# Nanobody design against a Paenibacillus YolD-like family protein

Target, a YolD-like family protein from Paenibacillus (possibly a single domain): MYAVPKPGKKTKSSRPSRDDFELQELAEKLEEAKESNARLNLTVWRMPEQVQGTIDKLDPGTQRVHIQTRFDGMLKVPFIDILSAERVE

Starting nanobody, numbered sequentially along the chain: EVQLVESGGGVVQPGGSLRLSCAASGSISSIYYRAWYRQAPGKQRELVALISSSGSTRSADSVKGRFTISRVNAKDTVYLQMNSLRPEDTALYYCYMLADEGDDYPVYWGQGTLVTVSS

Structure prediction before any mutation:
């Protein structure tokens, strides 16, 4: 008999830590991609798969990055949850 | 507290069909993704299919053409139609939802519903 996980409550898990240099490098990469309208493949903490899209806005008021996806609409993700970003093209 | 409840699992013969259902016990705002995962004994949990808030769908190569994920508009539900079932589809199937509730991307998991494909 399979072990059954507990009923569906919010689960806490640790976001991978990054130092200030890594976060600054990420921010610069995202800003460059926004300016060039480059397509990115982003790894976002706890999302079911990588997010592919362009950067619409880096919003300092909400600390969210607005990502325009081709099929999944606009995603507004916390900057700190973006674990990596790579150019697709 | 919101809970996800799966149903529809069972024992079927190879080539058979099952339809899994999942509903939230309360309201979840701004669901970005709904998905089904599965875990067979001794294996890692794997994504089977997902559907986005826009209605777009994707599925694992191992189930393409056989499994279809769907949802009902304006409800916190997700379904998995499983056709042409094979013994390797035997697993505990989990419902998953990722939401945006302001300060985090909360992840909701169901308890799982068992699917056994055997003669």
């Amino acid at each position: 008999m399979y072990a059954v996980p507990k009923p569906g409550k919010k689960t806490k898990s640790s976001r991978p830590s990054r130092d200030d240099f890594e976060l600054q490098e990420l921010a610069e990469k995202l800003e460059e991609a926004k300016e060039s309208n480059a397509r990115l493949n982003l790894t976002v903490w706890r999302m079911p798969e990588q997010v592919q899209g362009t950067i619409d806005k880096l919003d300092p008021g909400t600390q969210r990055v607005h990502i325009q996806t081709r099929f999944d609409g606009m995603l507004k993700v916390p900057f700190i949850d973006i674990l990596s970003a790579e150019r697709v093209e | 507290e919101v809970q996800l409840v799966e149903s529809g699992g069972g024992v079927v013969q190879p080539g058979g069909s099952l339809r899994l259902s999942c509903a939230a016990s309360g309201s979840i705002s701004s669901i970005y993704y709904r998905a089904w995962y599965r875990q067979a004994p001794g294996k890692q949990r794997e994504l089977v299919a997902l559907i986005s808030s826009s209605g777009s769908t994707r599925s694992a190569d191992s189930v393409k053409g056989r499994f279809t994920i769907s949802r009902v508009n304006a409800k916190d539900t997700v379904y998995l139609q499983m056709n042409s079932l094979r013994p390797e589809d035997t697993a505990l199937y989990y419902c998953y939802m990722l939401a945006d509730e302001g300060d985090d991307y909360p992840v909701y998991w169901g308890q799982g519903t068992l699917v056994t494909v055997s003669s």

All structures and outcomes here are computed predictions, untested by experiment.

Trial 1. The binder takes glycine in place of Tyr32 (CDR1), tyrosine in place of Arg58 (CDR2) and glycine in place of Tyr108 (CDR3). Computed binding goes down. Originally, Tyr32 touches target Leu75 and Lys76, Arg58 forms salt bridges with target Glu49 and Asp72, and Tyr108 only grazes the target. The variant cannot be placed reliably, and no single change can be blamed.

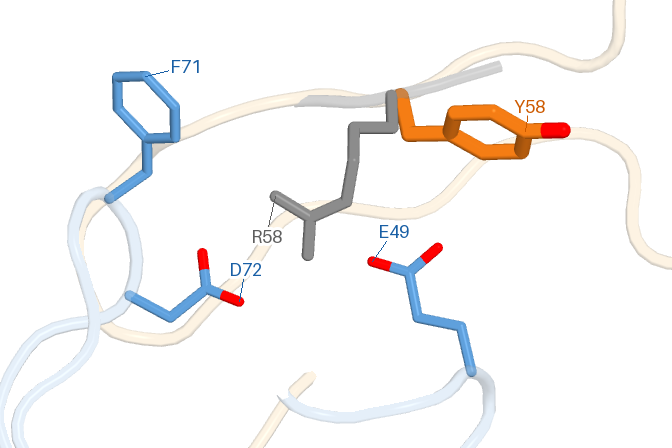
Tyrosine (orange) in place of Arg58 (gray), overlaid on the earlier pose, with target Glu49, Phe71 and Asp72 in blue. The close-ups each come from a single predicted structure, whose polar contacts are dashed; the description keeps to bonds found in a majority of the models.

Trial 2. With asparagine in place of Tyr96 in CDR3, the binder comes out behind in the prediction. The tyrosine hydrogen-bonds to the backbone of target Arg46 and rests against target Pro48. Asparagine is probably too short to do both, though its position is uncertain.

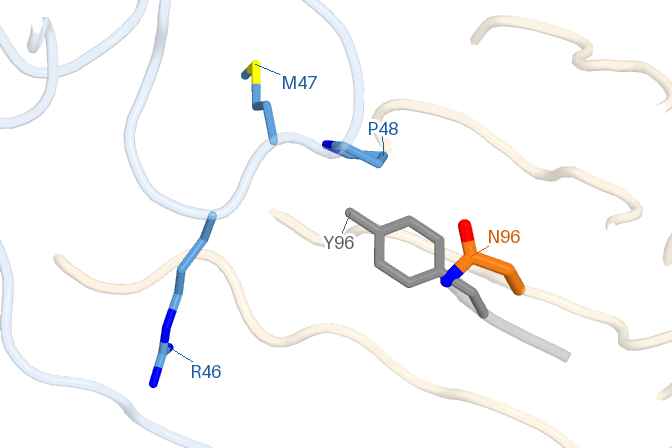
Asparagine in place of Tyr96, with target Arg46, Met47 and Pro48.

Trial 3. Aspartate goes in place of Tyr32 and glutamate in place of Asp100 (CDR3), and computed binding falls. No dependable binding geometry emerges. Glutamate keeps the charge that pairs with target Arg64, so losing the ring against target Leu75 seems the likelier cause, but neither change is tested alone.

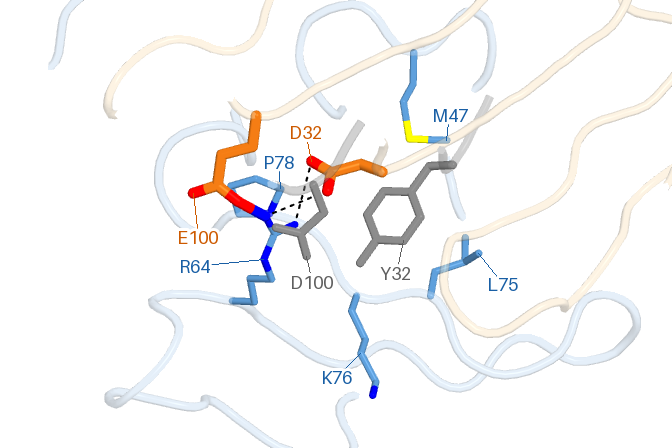
Aspartate in place of Tyr32 and glutamate in place of Asp100, with target Arg64, Leu75 and Lys76.

Trial 4. Glutamate in place of Tyr33 (CDR1), with tyrosine in place of Ser54 (CDR2), lowers computed binding. Tyr33 lies against target Pro48 and hydrogen-bonds to target Asp72, while Ser54 bonds to the target's Phe71 backbone. The new arrangement is unresolved; charge repulsion from Asp72 or crowding by the added ring could contribute.

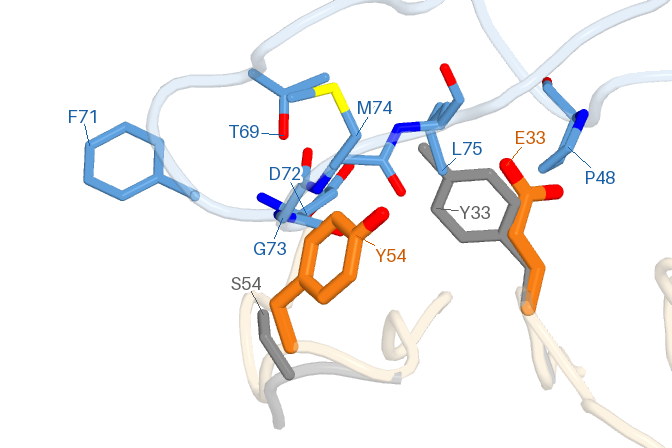
Glutamate in place of Tyr33 and tyrosine in place of Ser54, overlaid on the earlier pose, with target Pro48, Phe71 and Asp72.

Trial 5. Tryptophan in place of Tyr105 in CDR3 comes out ahead in the prediction, and this variant replaces the starting nanobody as the working design. The tyrosine leans on target Pro78, whereas tryptophan also reaches target Val44, Met47 and Val77. A better nonpolar fit may outweigh two losses: a hydrogen bond to the target's Lys76 backbone, and binder Asp104's salt bridge with target Arg46.

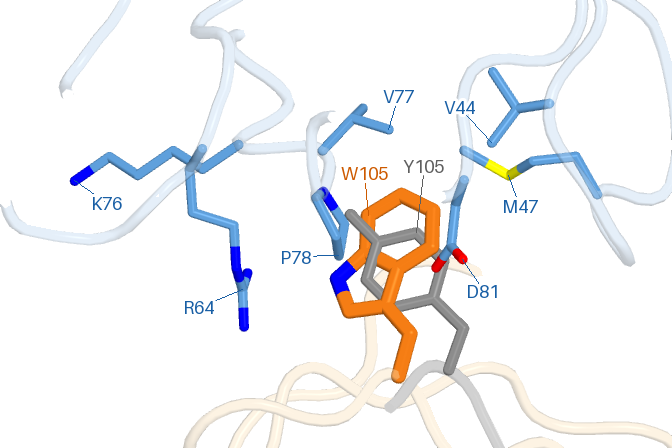
Tryptophan in place of Tyr105, with target Val44, Met47, Val77 and Pro78.

Trial 6. CDR3 receives serine in place of Pro106. Computed binding goes up sharply, and the change is kept. Neither residue holds a stable contact with the target, so direct contacts do not explain the gain. Removing proline may let the loop settle differently: neighbouring Trp105 trades its backbone hydrogen bond with target Arg46 for a bond to the target's Lys76 backbone.

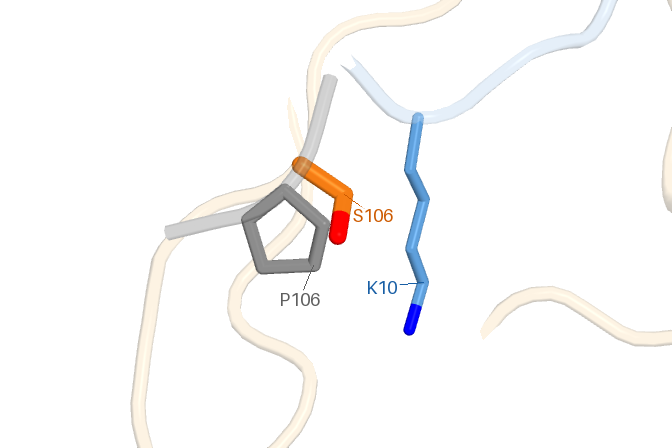
Serine in place of Pro106, with target Lys10.

Trial 7. Valine in place of Tyr96 puts the binder far behind in the prediction, with no trustworthy placement. Like asparagine, valine lacks the length and ring with which tyrosine reaches target Arg46 and covers Pro48, which may explain both results.

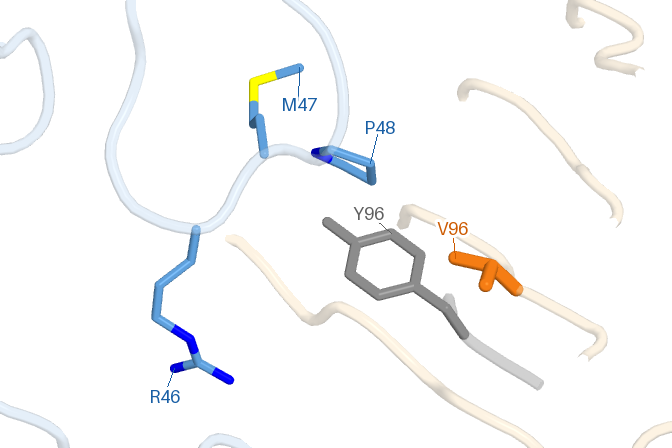
Valine in place of Tyr96, with target Arg46, Met47 and Pro48.

Trial 8. The changes are histidine in place of Ser54 and, in CDR3, tryptophan in place of Asp103 and valine in place of Ser106. Computed binding rises, and all three enter the working design. His54 sits against target Asp72 and Gly73, giving up serine's bond to the target's Phe71 backbone. Binder residue 103 still only brushes target Arg64, and 106 still has no lasting contact. The histidine's packing may help, but its share is not isolated.

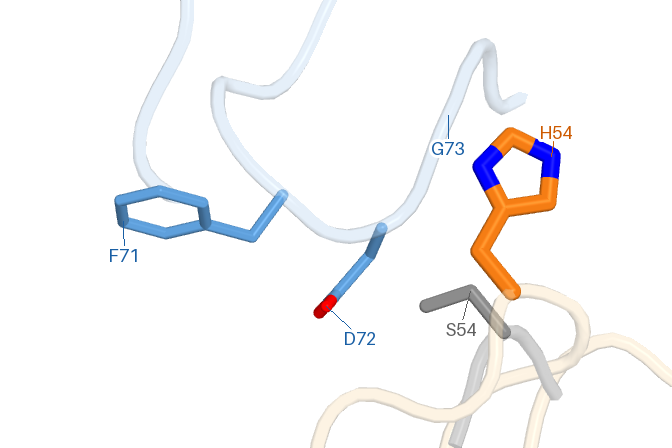
Histidine in place of Ser54, with target Phe71, Asp72 and Gly73.

Trial 9. With proline in place of Leu50 and tyrosine in place of Ser53, both in CDR2, computed binding drops steeply. Leu50 covers target Pro48 and Glu49, while Ser53 hardly meets target Asp72. The variant has no clear binding mode; proline could distort the strand, or tyrosine could crowd the loop.

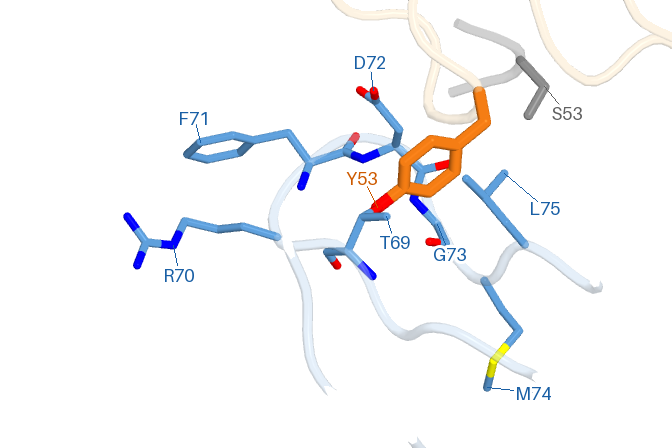
Tyrosine in place of Ser53, overlaid on the earlier pose, with the target stretch from Thr69 to Leu75.

Trial 10. The binder carries phenylalanine in place of both Tyr32 and Tyr33, and tyrosine in place of Asp100. It comes out far behind in the prediction. The changes remove the hydroxyls available to bond with the target's Lys76 backbone and Asp72, plus the charge paired with target Arg64. Any of these losses might matter, and the modelled complex is too uncertain to say which.

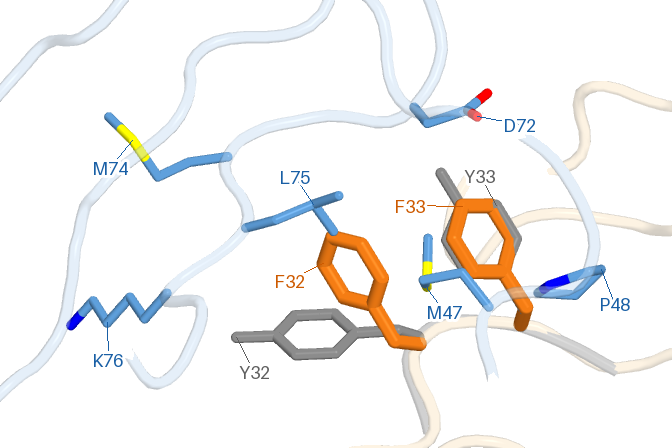
Phenylalanine in place of Tyr32 and Tyr33, overlaid on the earlier pose, with target Asp72, Leu75 and Lys76.

Trial 11. Putting tyrosine back in place of Trp105 sends computed binding far down. Tyrosine retains the contacts with target Met47, Val77 and Pro78 and the bond to the Lys76 backbone. Packing against target Lys76 disappears, as does binder Gly102's backbone bond to target Arg64. These modest shifts do not readily explain so large a drop.

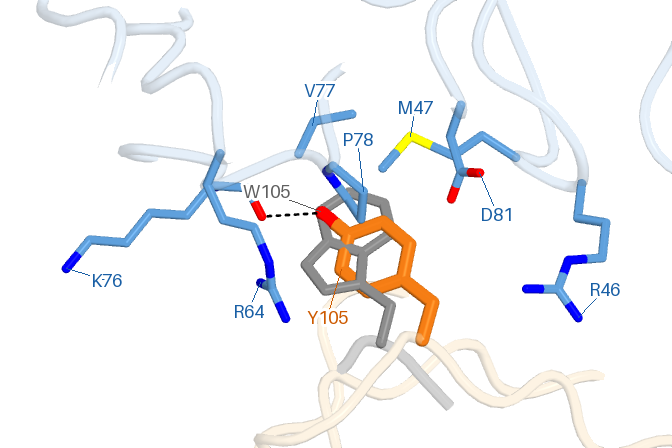
Tyrosine in place of Trp105, with target Met47, Lys76, Val77 and Pro78.

Trial 12. Asparagine in place of His54, tyrosine in place of Arg58 and tyrosine in place of Asp104 (CDR3) together leave the binder far behind in the prediction. Removing Asp104 should ease repulsion from target Asp81, but His54's packing and Arg58's salt bridges are given up too. With no reliable structure, the effects cannot be separated.

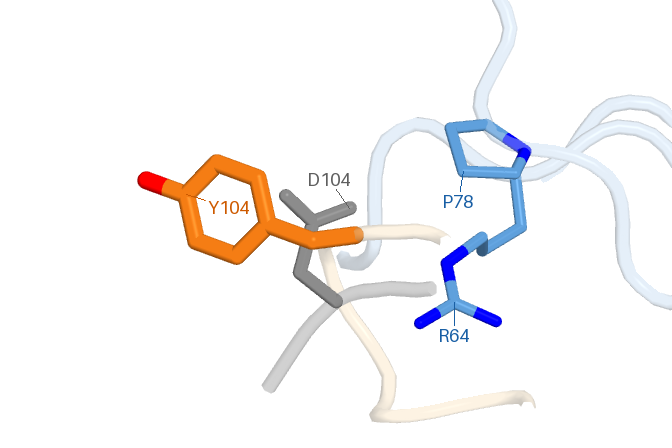
Tyrosine in place of Asp104, overlaid on the earlier pose, with target Arg64 and Pro78.

Trial 13. Phenylalanine goes in place of Leu98 in CDR3, and computed binding falls sharply. Leucine nestles against target Met47. Phenylalanine is also nonpolar, so its larger, rigid ring may simply not fit, although the prediction leaves its placement in doubt.

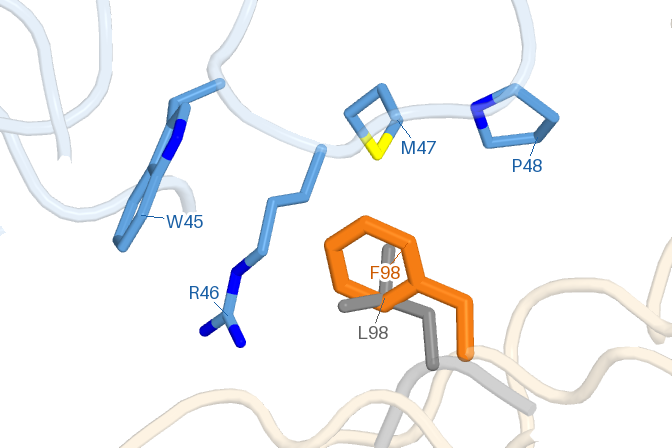
Phenylalanine in place of Leu98, with target Trp45, Arg46, Met47 and Pro48.

Trial 14. Tyrosine in place of Arg58, now on its own, comes out far behind in the prediction and gives no convincing complex. A neutral ring cannot replace arginine's salt bridges to target Glu49 and Asp72. This suggests that the acidic pair needs a positive partner, and that the same change hurts in trials 1 and 12.

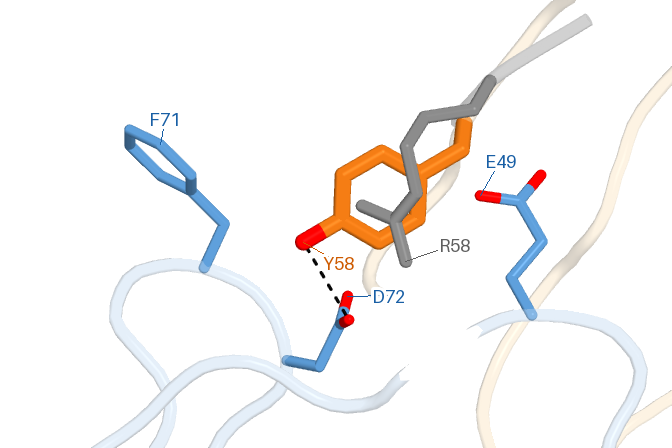
Tyrosine in place of Arg58, with target Glu49, Phe71 and Asp72.

Trial 15. The binder takes asparagine in place of Tyr32, glycine in place of Leu50 and valine in place of Tyr96. Computed binding goes down by a wide margin. Side chains covering target Leu75, Pro48 and Glu49 all shrink, and the binder's position becomes unclear. The valine is already costly alone in trial 7; what the others add is unknown.

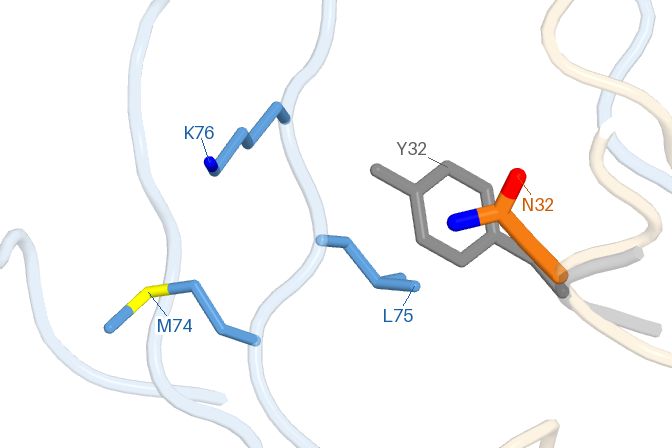
Asparagine in place of Tyr32, with target Met74, Leu75 and Lys76.

Trial 16. With threonine in place of Ser52 and serine in place of His54, both in CDR2, the variant comes out behind in the prediction. Both new residues hydrogen-bond to target Asp72. However, binder Tyr33 leaves Asp72 for target Glu49, and binder Tyr32 loses its bond to the target's Lys76 backbone. The gains in CDR2 appear to come at CDR1's expense.

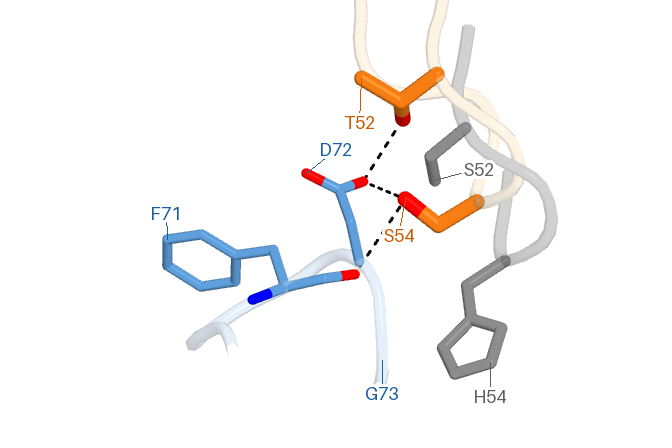
Threonine in place of Ser52 and serine in place of His54, with target Phe71, Asp72 and Gly73.

Trial 17. Glutamate in place of Asp100, together with leucine in place of Trp105, raises computed binding, and both changes are kept. Glu100 preserves the salt bridge with target Arg64. Leu105 fits against target Val77 and Pro78 and regains the backbone bond to target Arg46, while binder Trp103 now settles onto target Thr62 and Arg64. The loop may fit better overall, but neither change can take the credit alone.

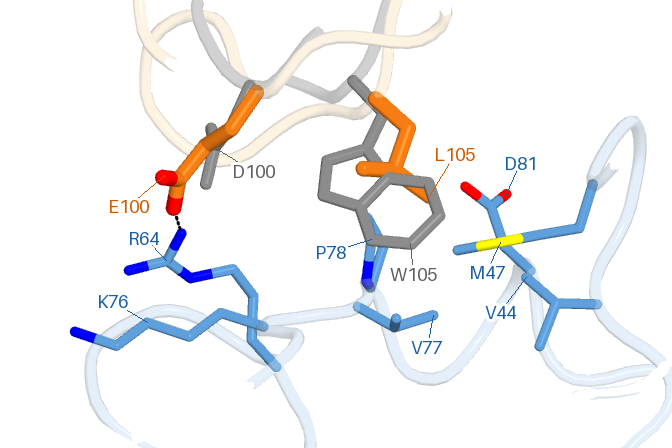
Glutamate in place of Asp100 and leucine in place of Trp105, with target Arg64, Val77 and Pro78.

The working design from trial 17 is the best overall, far ahead of the start in the prediction. It differs by His54, Glu100, Trp103, Leu105 and Val106.

Final nanobody: EVQLVESGGGVVQPGGSLRLSCAASGSISSIYYRAWYRQAPGKQRELVALISSHGSTRSADSVKGRFTISRVNAKDTVYLQMNSLRPEDTALYYCYMLAEEGWDLVVYWGQGTLVTVSS

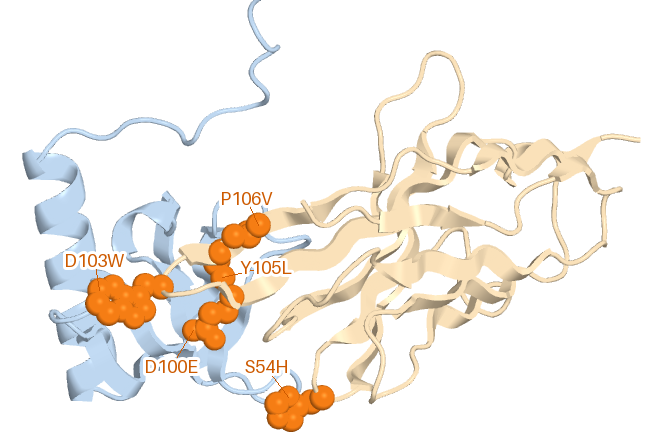
The final complex, with the target pale blue, the binder pale orange and side chains that differ from the start as orange spheres.

Against this target, the predictions favor a binder that meets the acidic pair, target Glu49 and Asp72, with a positive charge at position 58, backed by hydroxyls at 33 and 56 that bond to Asp72. The target stretch from Arg46 to Pro48 suits tyrosine at binder position 96 and leucines at 50 and 98. Binder Tyr32 supplies both packing on target Leu75 and a bond to the neighbouring backbone.

In CDR3, the favored combination has an acid at 100 and tryptophan at 103 facing target Arg64, with a nonpolar side chain at 105 against target Val77 and Pro78. Fit seems to matter more than size at 105, since tryptophan outperforms tyrosine yet the best design carries leucine. The predictions argue against proline at binder position 106, short side chains at 96, phenylalanine at 98 and tyrosine at 58. Less firmly, because those changes come only in combinations, they also discourage replacing the CDR1 tyrosines or Leu50.